# Designing a nanobody against 60S ribosomal protein L27

Target, 60S ribosomal protein L27: MIFKPNMIVLITNGRLAGKKAAVVKELENNMLLLAGISRTPEESPDYLPAWQKRRNMKFVTFIKKINMKHVLATRYKADVGLDALSAEKSPEDINSRAALNQEANKILKSAFEAKKAKWLFTKLQF

Starting nanobody, numbered sequentially along the chain: DVQLQASGGGSVQAGGSLRLSCVASQNIFDEVLMGWYRQVPGSQRERVALIFEDRTRYAGSVEGRFTISRDNAKNSIYLQMNNLKPEDSAVYYCRAIYSRSYWGQGTQVTVSS

The two are predicted to dock like this:
């Protein structure tokens, strides 16, 4: 399976298992740079505490360098402008990853609000 | 929560075949990542095969010999295991991933030389 930019993959291992992410670029040593979705805004039941309601309304993304063997390619694509991240060096520390994630968050949030690449922003569920 | 029931294990001679089944307690949607894992005592569970929609992925050690499939009408996934080797002996578990991971109880596969 060849992984190309903008392909949506499922993470199959670790804490992020089940999360959807778009391929930003292929890296050396069978690694991929991914930009993915941790949380999209959801309405909360009225009985939940205010802090949890606020958390549930956040739009949260992640940046992850991951080995190809820990993802499964899907037929879905996310043509949402993540190519802007491709010129960046692979993040090597917490601060550079956080900066790249801030840029990814802007791009992905704009796409979410524009209702582009809808499948990326839904959770896997029965 | 989904409940998963794995079955179809047993003892077989090397070179033989077995077919494992995993039945889910609820309808399995096309948007659930399903798979088979195996574990030998004292080791971590290892991924054997995954399926999502029409996409599959296999561990290198089983590729070409094992086939994962899904039958949504029967709420089931299967693992067809051909040309079995002694190193395939393990407890096999099915797994469903959607909101979190759900695991079946294992089914033992034993392959004798």
């Amino acid at each position: 399976m060849i992984f190309k930019p903008n392909m949506i993959v499922l993470i199959t291992n670790g804490r992020l298992a089940g999360k959807k992410a778009a391929v930003v670029k292929e890296l050396e040593n069978n690694m991929l740079l991914l930009a993915g979705i941790s949380r999209t805004p959801e309405e909360s039941p009225d009985y939940l505490p205010a802090w949890q309601k606020r958390r549930n309304m956040k739009f949260v993304t992640f940046i992850k360098k991951i080995n190809m063997k820990h993802v499964l390619a899907t037929r879905y694509k996310a043509d949402v402008g993540l190519d802007a991240l491709s010129a960046e060096k692979s993040p090597e520390d917490i601060n550079s990853r956080a900066a790249l994630n801030q840029e990814a968050n802007k791009i992905l949030k704009s796409a979410f609000e524009a209702k582009k690449a809808k499948w990326l922003f839904t959770k896997l569920q029965f | 929560d989904v409940q998963l029931q794995a079955s179809g294990g047993g003892s077989v001679q090397a070179g033989g075949s077995l077919r494992l089944s995993c039945v889910a307690s609820q309808n399995i949607f096309d948007e659930v990542l399903m798979g088979w894992y195996r574990q030998v005592p004292g080791s971590q569970r290892e991924r054997v095969a995954l399926i999502f929609e029409d996409r599959t992925r296999y561990a290198g050690s089983v590729e070409g010999r094992f086939t994962i499939s899904r039958d949504n009408a029967k709420n089931s996934i299967y693992l067809q295991m051909n040309n079995l080797k002694p190193e395939d002996s393990a407890v096999y578990y099915c797994r469903a991933i959607y909101s979190r991971s759900y695991w079946g109880q294992g089914t033992q596969v034993t392959v004798s030389s």

All structures and outcomes here are computed predictions that have not been tested experimentally.

## CDR2 and its neighbouring loops

Is the E53F variant a poorer binder than its parent, the starting nanobody? Yes, it is predicted to be far poorer. In CDR2, E53 forms a salt bridge with target R75 and both hydrogen-bonds to and rests against target Y76. With F53, no reliable binding arrangement emerges, probably because phenylalanine offers neither the charge nor the hydrogen bond.

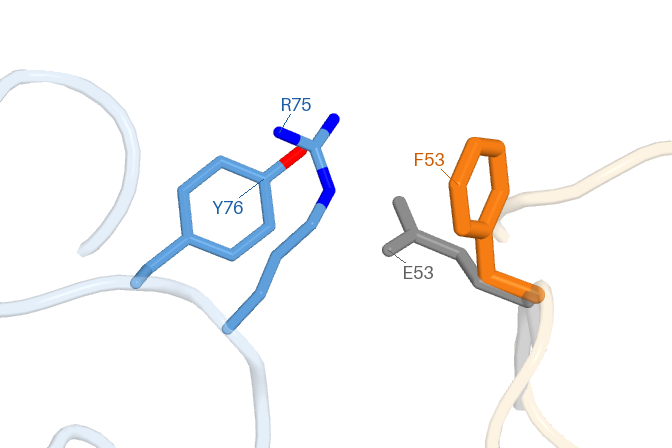
E53F beside target R75 and Y76, with the old side chain in gray, the new one in orange and target residues in blue. In every panel, a dashed line is a polar contact in that particular model; only those that persist from model to model count as bonds in the text.

Does the nanobody bind worse after I28V and F52Y? Yes, it is expected to bind far worse. I28 in CDR1 only grazes target F126, whereas F52 in CDR2 nestles among target L10, T74, W119 and L124. The variant has no dependable placement. An added hydroxyl may suit that largely nonpolar patch badly, though the substitutions are not tested separately.

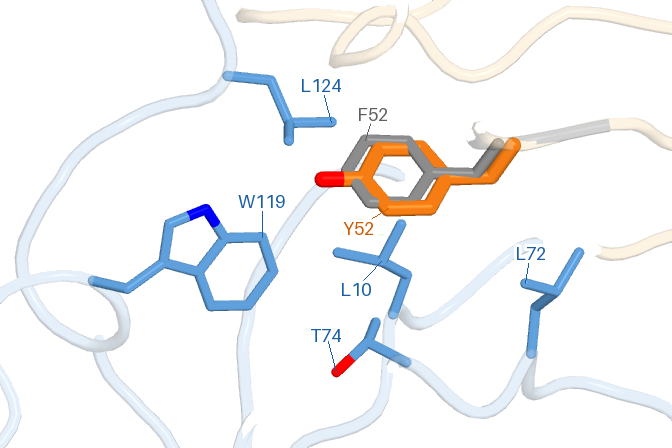
F52Y among target L10, L72, T74, W119 and L124.

Does binding go down with R55K, R57L and Y98W? Yes, predicted binding drops sharply. In CDR2, R55 hydrogen-bonds to the backbone of target T74, and R57 to that of target M68 and V71. Y98 in CDR3 lies against the target's tail, L124 to F126. Shortening the arginines and enlarging the ring leaves the complex unresolved, and any of these changes could be responsible.

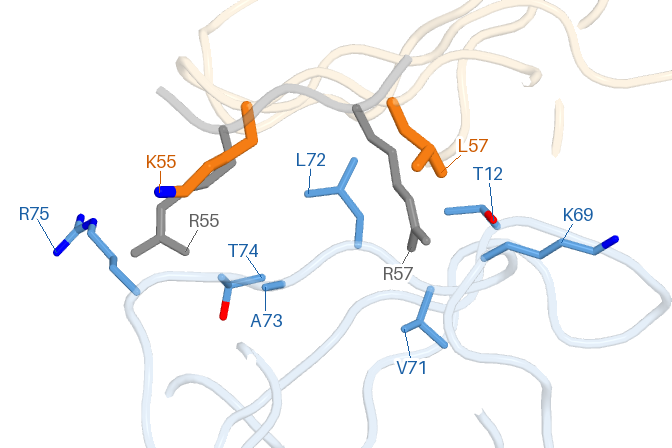
R57L and R55K near target K69, V71, T74 and R75.

Should V32I with L33M and I97V count as a gain of binding? No, it is a large computed loss. In CDR1, V32 leans on target F126 and L33 brushes target I11, T12, L72 and L124, while I97 in CDR3 skims target A17, G18 and L124. All remain hydrophobic, yet no convincing complex forms. Shape may matter, but the contacts identify no cause.

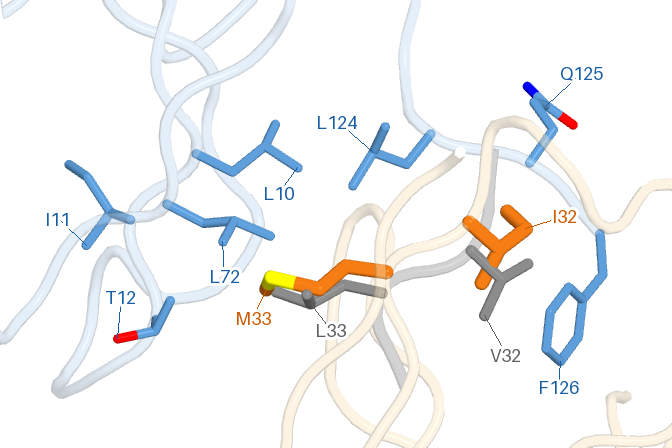
L33M and V32I near target I11, T12, L72, L124 and F126.

Is E53N a weaker binder than the parent? Yes, it is modelled as much weaker. Asparagine can still hydrogen-bond, but it is shorter than glutamate and has no charge to pair with target R75. The nanobody cannot be placed reliably, which suggests that polarity alone is not enough here.

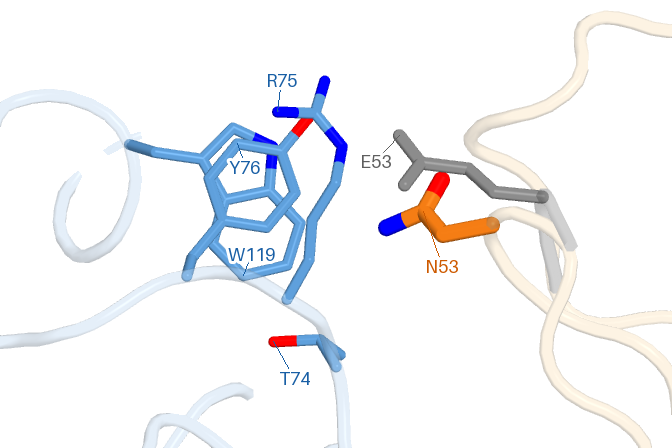
E53N laid onto the parent's pose, near target T74, R75, Y76 and W119.

Is binding worse after F29I, L50S and R55Y? Yes, it is predicted to be far worse. The parent sets F29 of CDR1 against target F126, L50 of CDR2 against target T12, and R55 against target T74 and R75. The variant's position is uncertain. Lost nonpolar contact or the loss of R55's bond to the target backbone could each contribute.

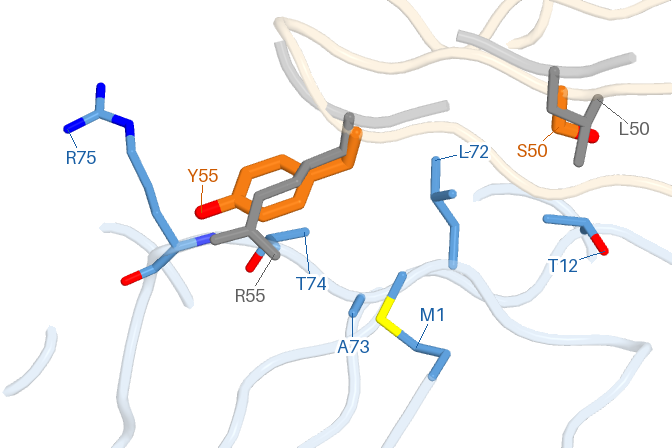
R55Y and L50S near target T12, L72, T74 and R75.

Do L33G and Y98F lower binding? Yes, computed binding falls steeply. Glycine removes the side chain that lightly meets target T12 and L72, and may loosen CDR1. Phenylalanine keeps the ring that faces the target's tail but drops its hydroxyl. With no trustworthy structure for the variant, their effects cannot be separated.

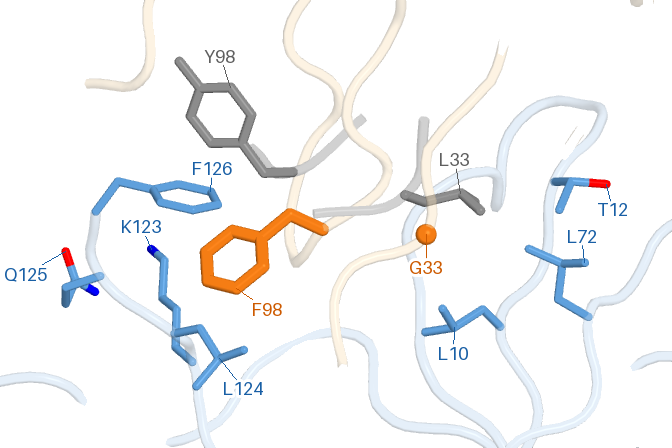
Y98F and L33G near target T12, L72, L124, Q125 and F126.

## CDR3, CDR1 and the target's C-terminal tail

Is R100G a gain-of-binding variant? Yes, the predicted gain is large. Neither residue at this CDR3 position holds a steady contact with the target, but the neighbours shift. Binder I97 now rests on target A17, and the S99 backbone hydrogen-bonds to that of target L124. Meanwhile, binder F29 leaves target F126, and binder E31 and R95 lose their hydrogen bonds to target W119 and T12, respectively. Glycine's flexibility may let the loop settle better. This variant becomes the parent.

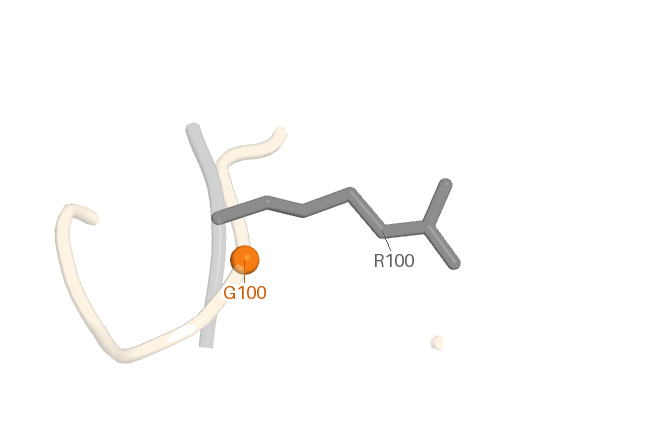
R100G, with no target residue close enough to be drawn.

Is E31V a poorer binder than this parent? No, it is predicted to be about equivalent. E31 in CDR1 lies against target F126, while valine only brushes target L124 to F126. That contact seems dispensable here, and the parent keeps E31.

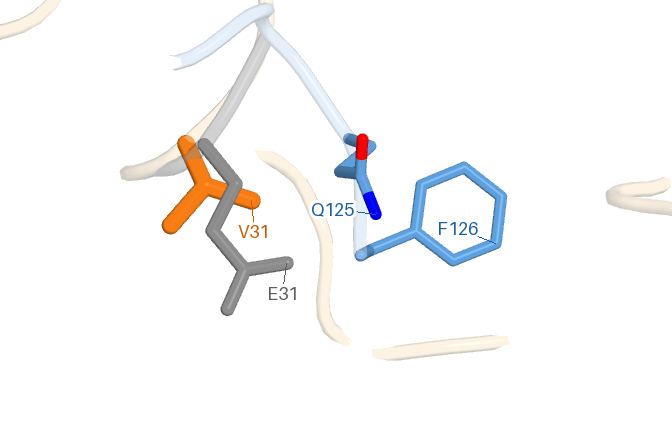
E31V beside target Q125 and F126.

Does the nanobody bind worse with I28A and E53M? Yes, modelled binding is far worse. A28 gives up the contact with target F126, and M53 merely grazes target R75 and Y76. Binder A24 and F29 move against target F126 and E31 regains its bond to target W119, but S99 loses its bond to target L124. Given the earlier substitutions at 53, the missing glutamate is the likelier cause.

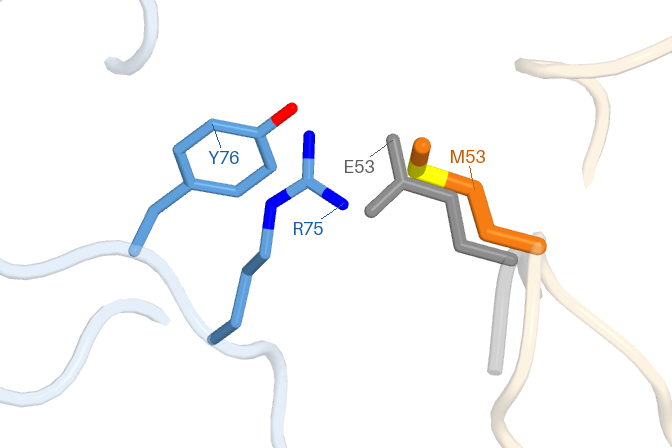
E53M beside target R75 and Y76.

Does binding fall after I28V and Y98G? No, it is predicted to rise. Both side chains shrink: V28 only skims target F126, and G98 gives up the ring's close contact with target L124 and F126. Binder S99 loses its backbone bond to target L124, but E31 gains a salt bridge with target K20, plus a hydrogen bond and packing with target W119. The extra room may permit this rearrangement. Both substitutions pass into the parent.

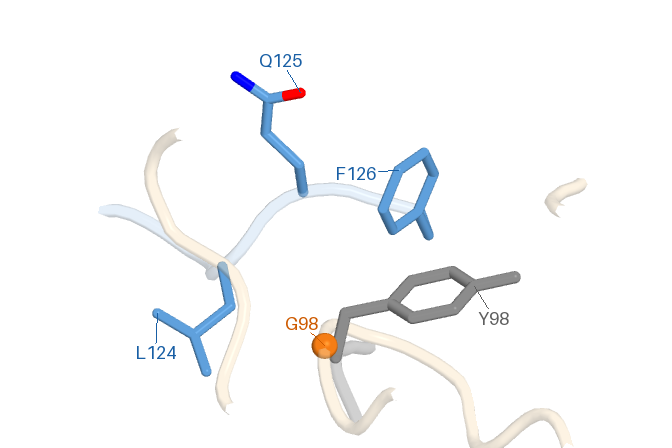
Y98G beside target L124, Q125 and F126.

## The target's R75 patch and the loops around its tail

Should E53M alone be considered a gain of binding? No, it brings a large predicted loss. Methionine lies against target R75 but replaces neither the salt bridge nor the hydrogen bond to target Y76. Binder F52 picks up target L72, while E31 loses its bridge to target K20. Nonpolar contact appears to be a poor replacement for glutamate's polar interactions.

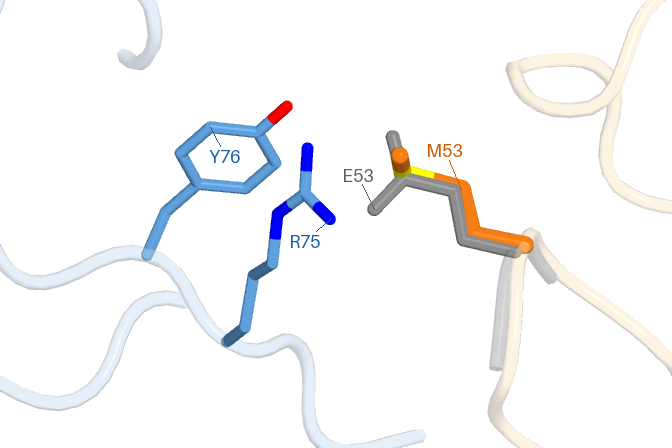
E53M with target R75 and Y76.

Is the F29H variant a weaker binder than the parent? Yes, it is computed to be weaker. F29 has no lasting contact in this parent, whereas histidine reaches target Q125. However, nearby binder E31 loses its salt bridge with target K20 and its contact with target L124 and Q125, which may outweigh the gain.

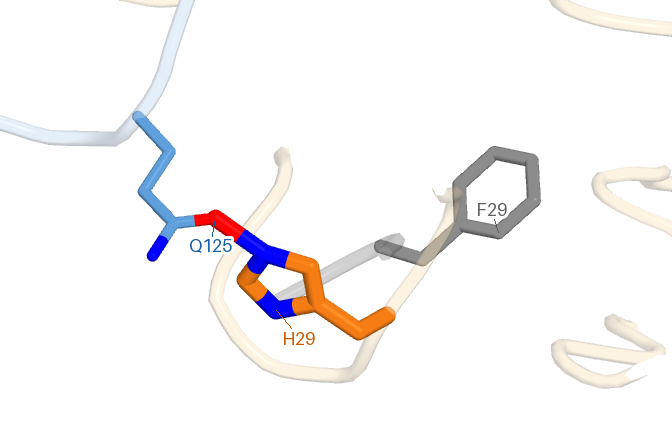
F29H beside target Q125.

Is binding worse after E53R, S99G and Y102F? Yes, it is expected to be worse. R53 keeps the hydrogen bond and packing with target Y76 but puts a positive charge beside target R75. In CDR3, G99 bonds to the backbone of target L124 instead of Q125 and F126, and F102 stays on target F126. Charge repulsion is a plausible cost, though this variant does not isolate it.

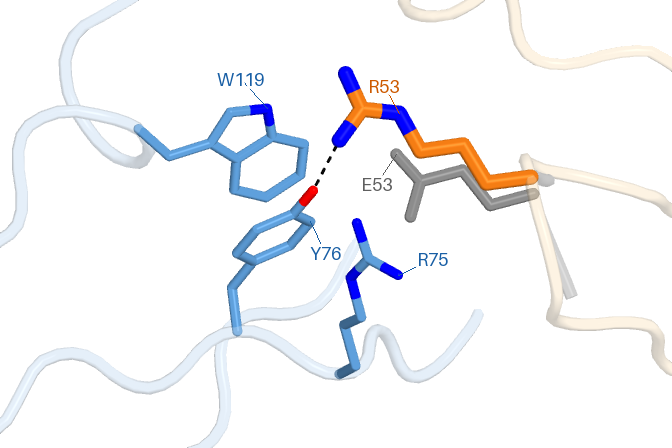
E53R near target R75, Y76 and W119.

Does binding decline with E53L, I97T and G98Y? Yes, predicted binding declines greatly. Leucine cannot pair with target R75, threonine makes the residue resting on target A17 more polar, and tyrosine returns bulk beside the target's tail. No credible complex emerges. Losing E53 may be enough to explain this, so little can be concluded about the others.

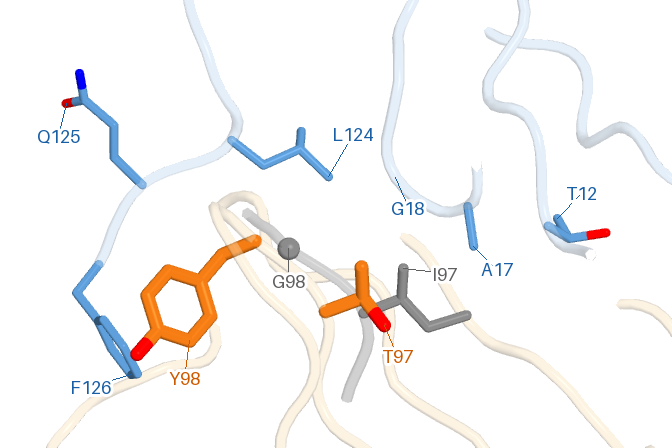
G98Y and I97T near target T12, A17, G18 and L124 to F126.

## Around target L72, Q125 and F126

Do F29H, R57G and A96L together make a gain-of-binding variant? Yes, it is modelled to gain binding. Previously without steady contacts, binder position 29 now hydrogen-bonds to target Q125, and position 96 in CDR3 presses on target F126. G57 surrenders arginine's bonds to the backbone of target M68 and V71, and binder E31 loses its bridge to target K20. Elsewhere, binder L33 meets target L124, while framework Y37 and CDR3 R95 bond to the backbone of target T12. Since F29H alone is unfavorable, the benefit seems to need at least one of its companions. All three join the parent.

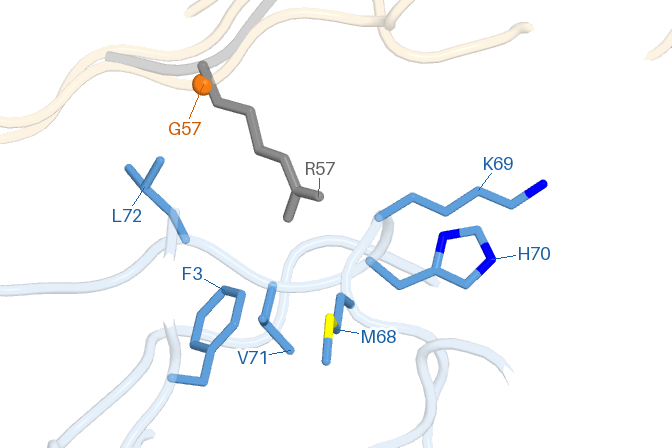
R57G near target M68, K69, V71 and L72.

Is the variant with T56N and L96I a poorer binder? No, its predicted binding is about the same. Either residue at CDR2 position 56 just brushes target L72, and isoleucine meets target F126 as leucine does. Similar chemistry appears to preserve the fit, and the parent is retained.

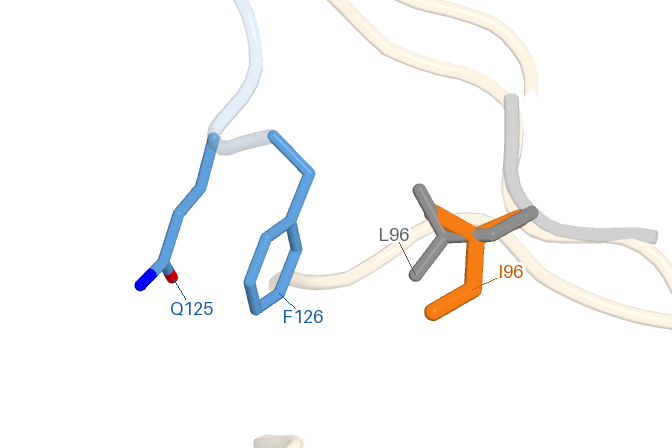
L96I beside target Q125 and F126.

Does the nanobody bind worse after I51L and G100L? Yes, it is predicted to bind far worse. In CDR2, position 51 loses only a glancing contact with target L72. In this parent, the G100 backbone hydrogen-bonds to that of target F126, whereas L100 scarcely reaches target Q125. Binder S99 also loses its bond to target L124, and binder Y37 and I97 lose their hold on target T12. CDR3 probably needs glycine's freedom at 100, although I51L may contribute.

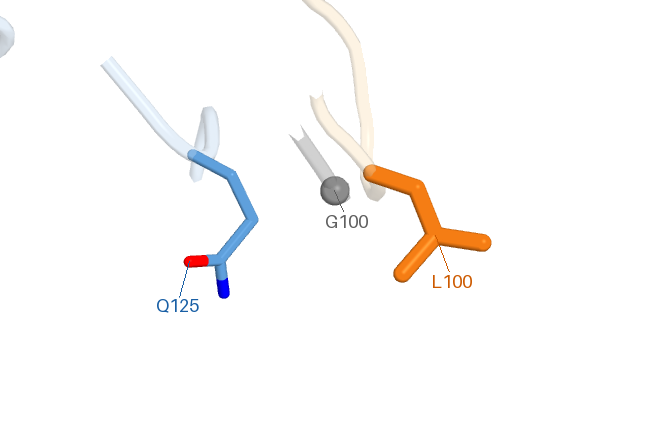
G100L near target Q125, with the parent laid onto the variant's pose.

## The whole interface

The best design carries I28V, F29H, R57G, A96L, Y98G and R100G, and is predicted to bind far better than the starting nanobody, with a well-defined interface.

Its sequence is: DVQLQASGGGSVQAGGSLRLSCVASQNVHDEVLMGWYRQVPGSQRERVALIFEDRTGYAGSVEGRFTISRDNAKNSIYLQMNNLKPEDSAVYYCRLIGSGSYWGQGTQVTVSS

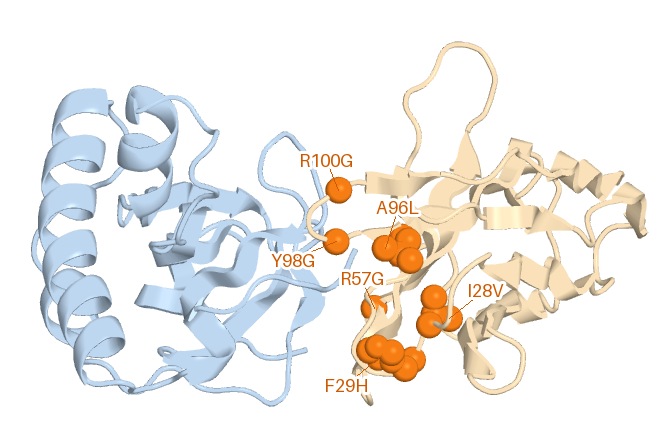
The final complex, with the target in pale blue, the binder in pale orange and side chains that differ from the start as orange spheres.

The predictions most clearly favor glutamate at binder position 53, facing target R75 and Y76. Every variant that replaces it fares worse, whether with an aromatic, aliphatic, neutral polar or positive residue. They also favor keeping nonpolar F52 against target L10, W119 and L124, and R55 as a hydrogen-bond donor to the backbone of target T74, though these are changed only in combinations. Binder Y37, R47 and R95 supply hydrogen bonds around target T12.

At the target's tail, the predictions favor glycine at binder position 100, which seems to let CDR3 pair with the target backbone. Target F126 is surrounded by binder residues including V32, Y102 and leucine or isoleucine at 96. The substitutions at 28, 29, 57, 96 and 98 are supported only in the groups in which they arrive. The changes to avoid are replacing E53, putting a bulky side chain at 100 and introducing H29 on its own.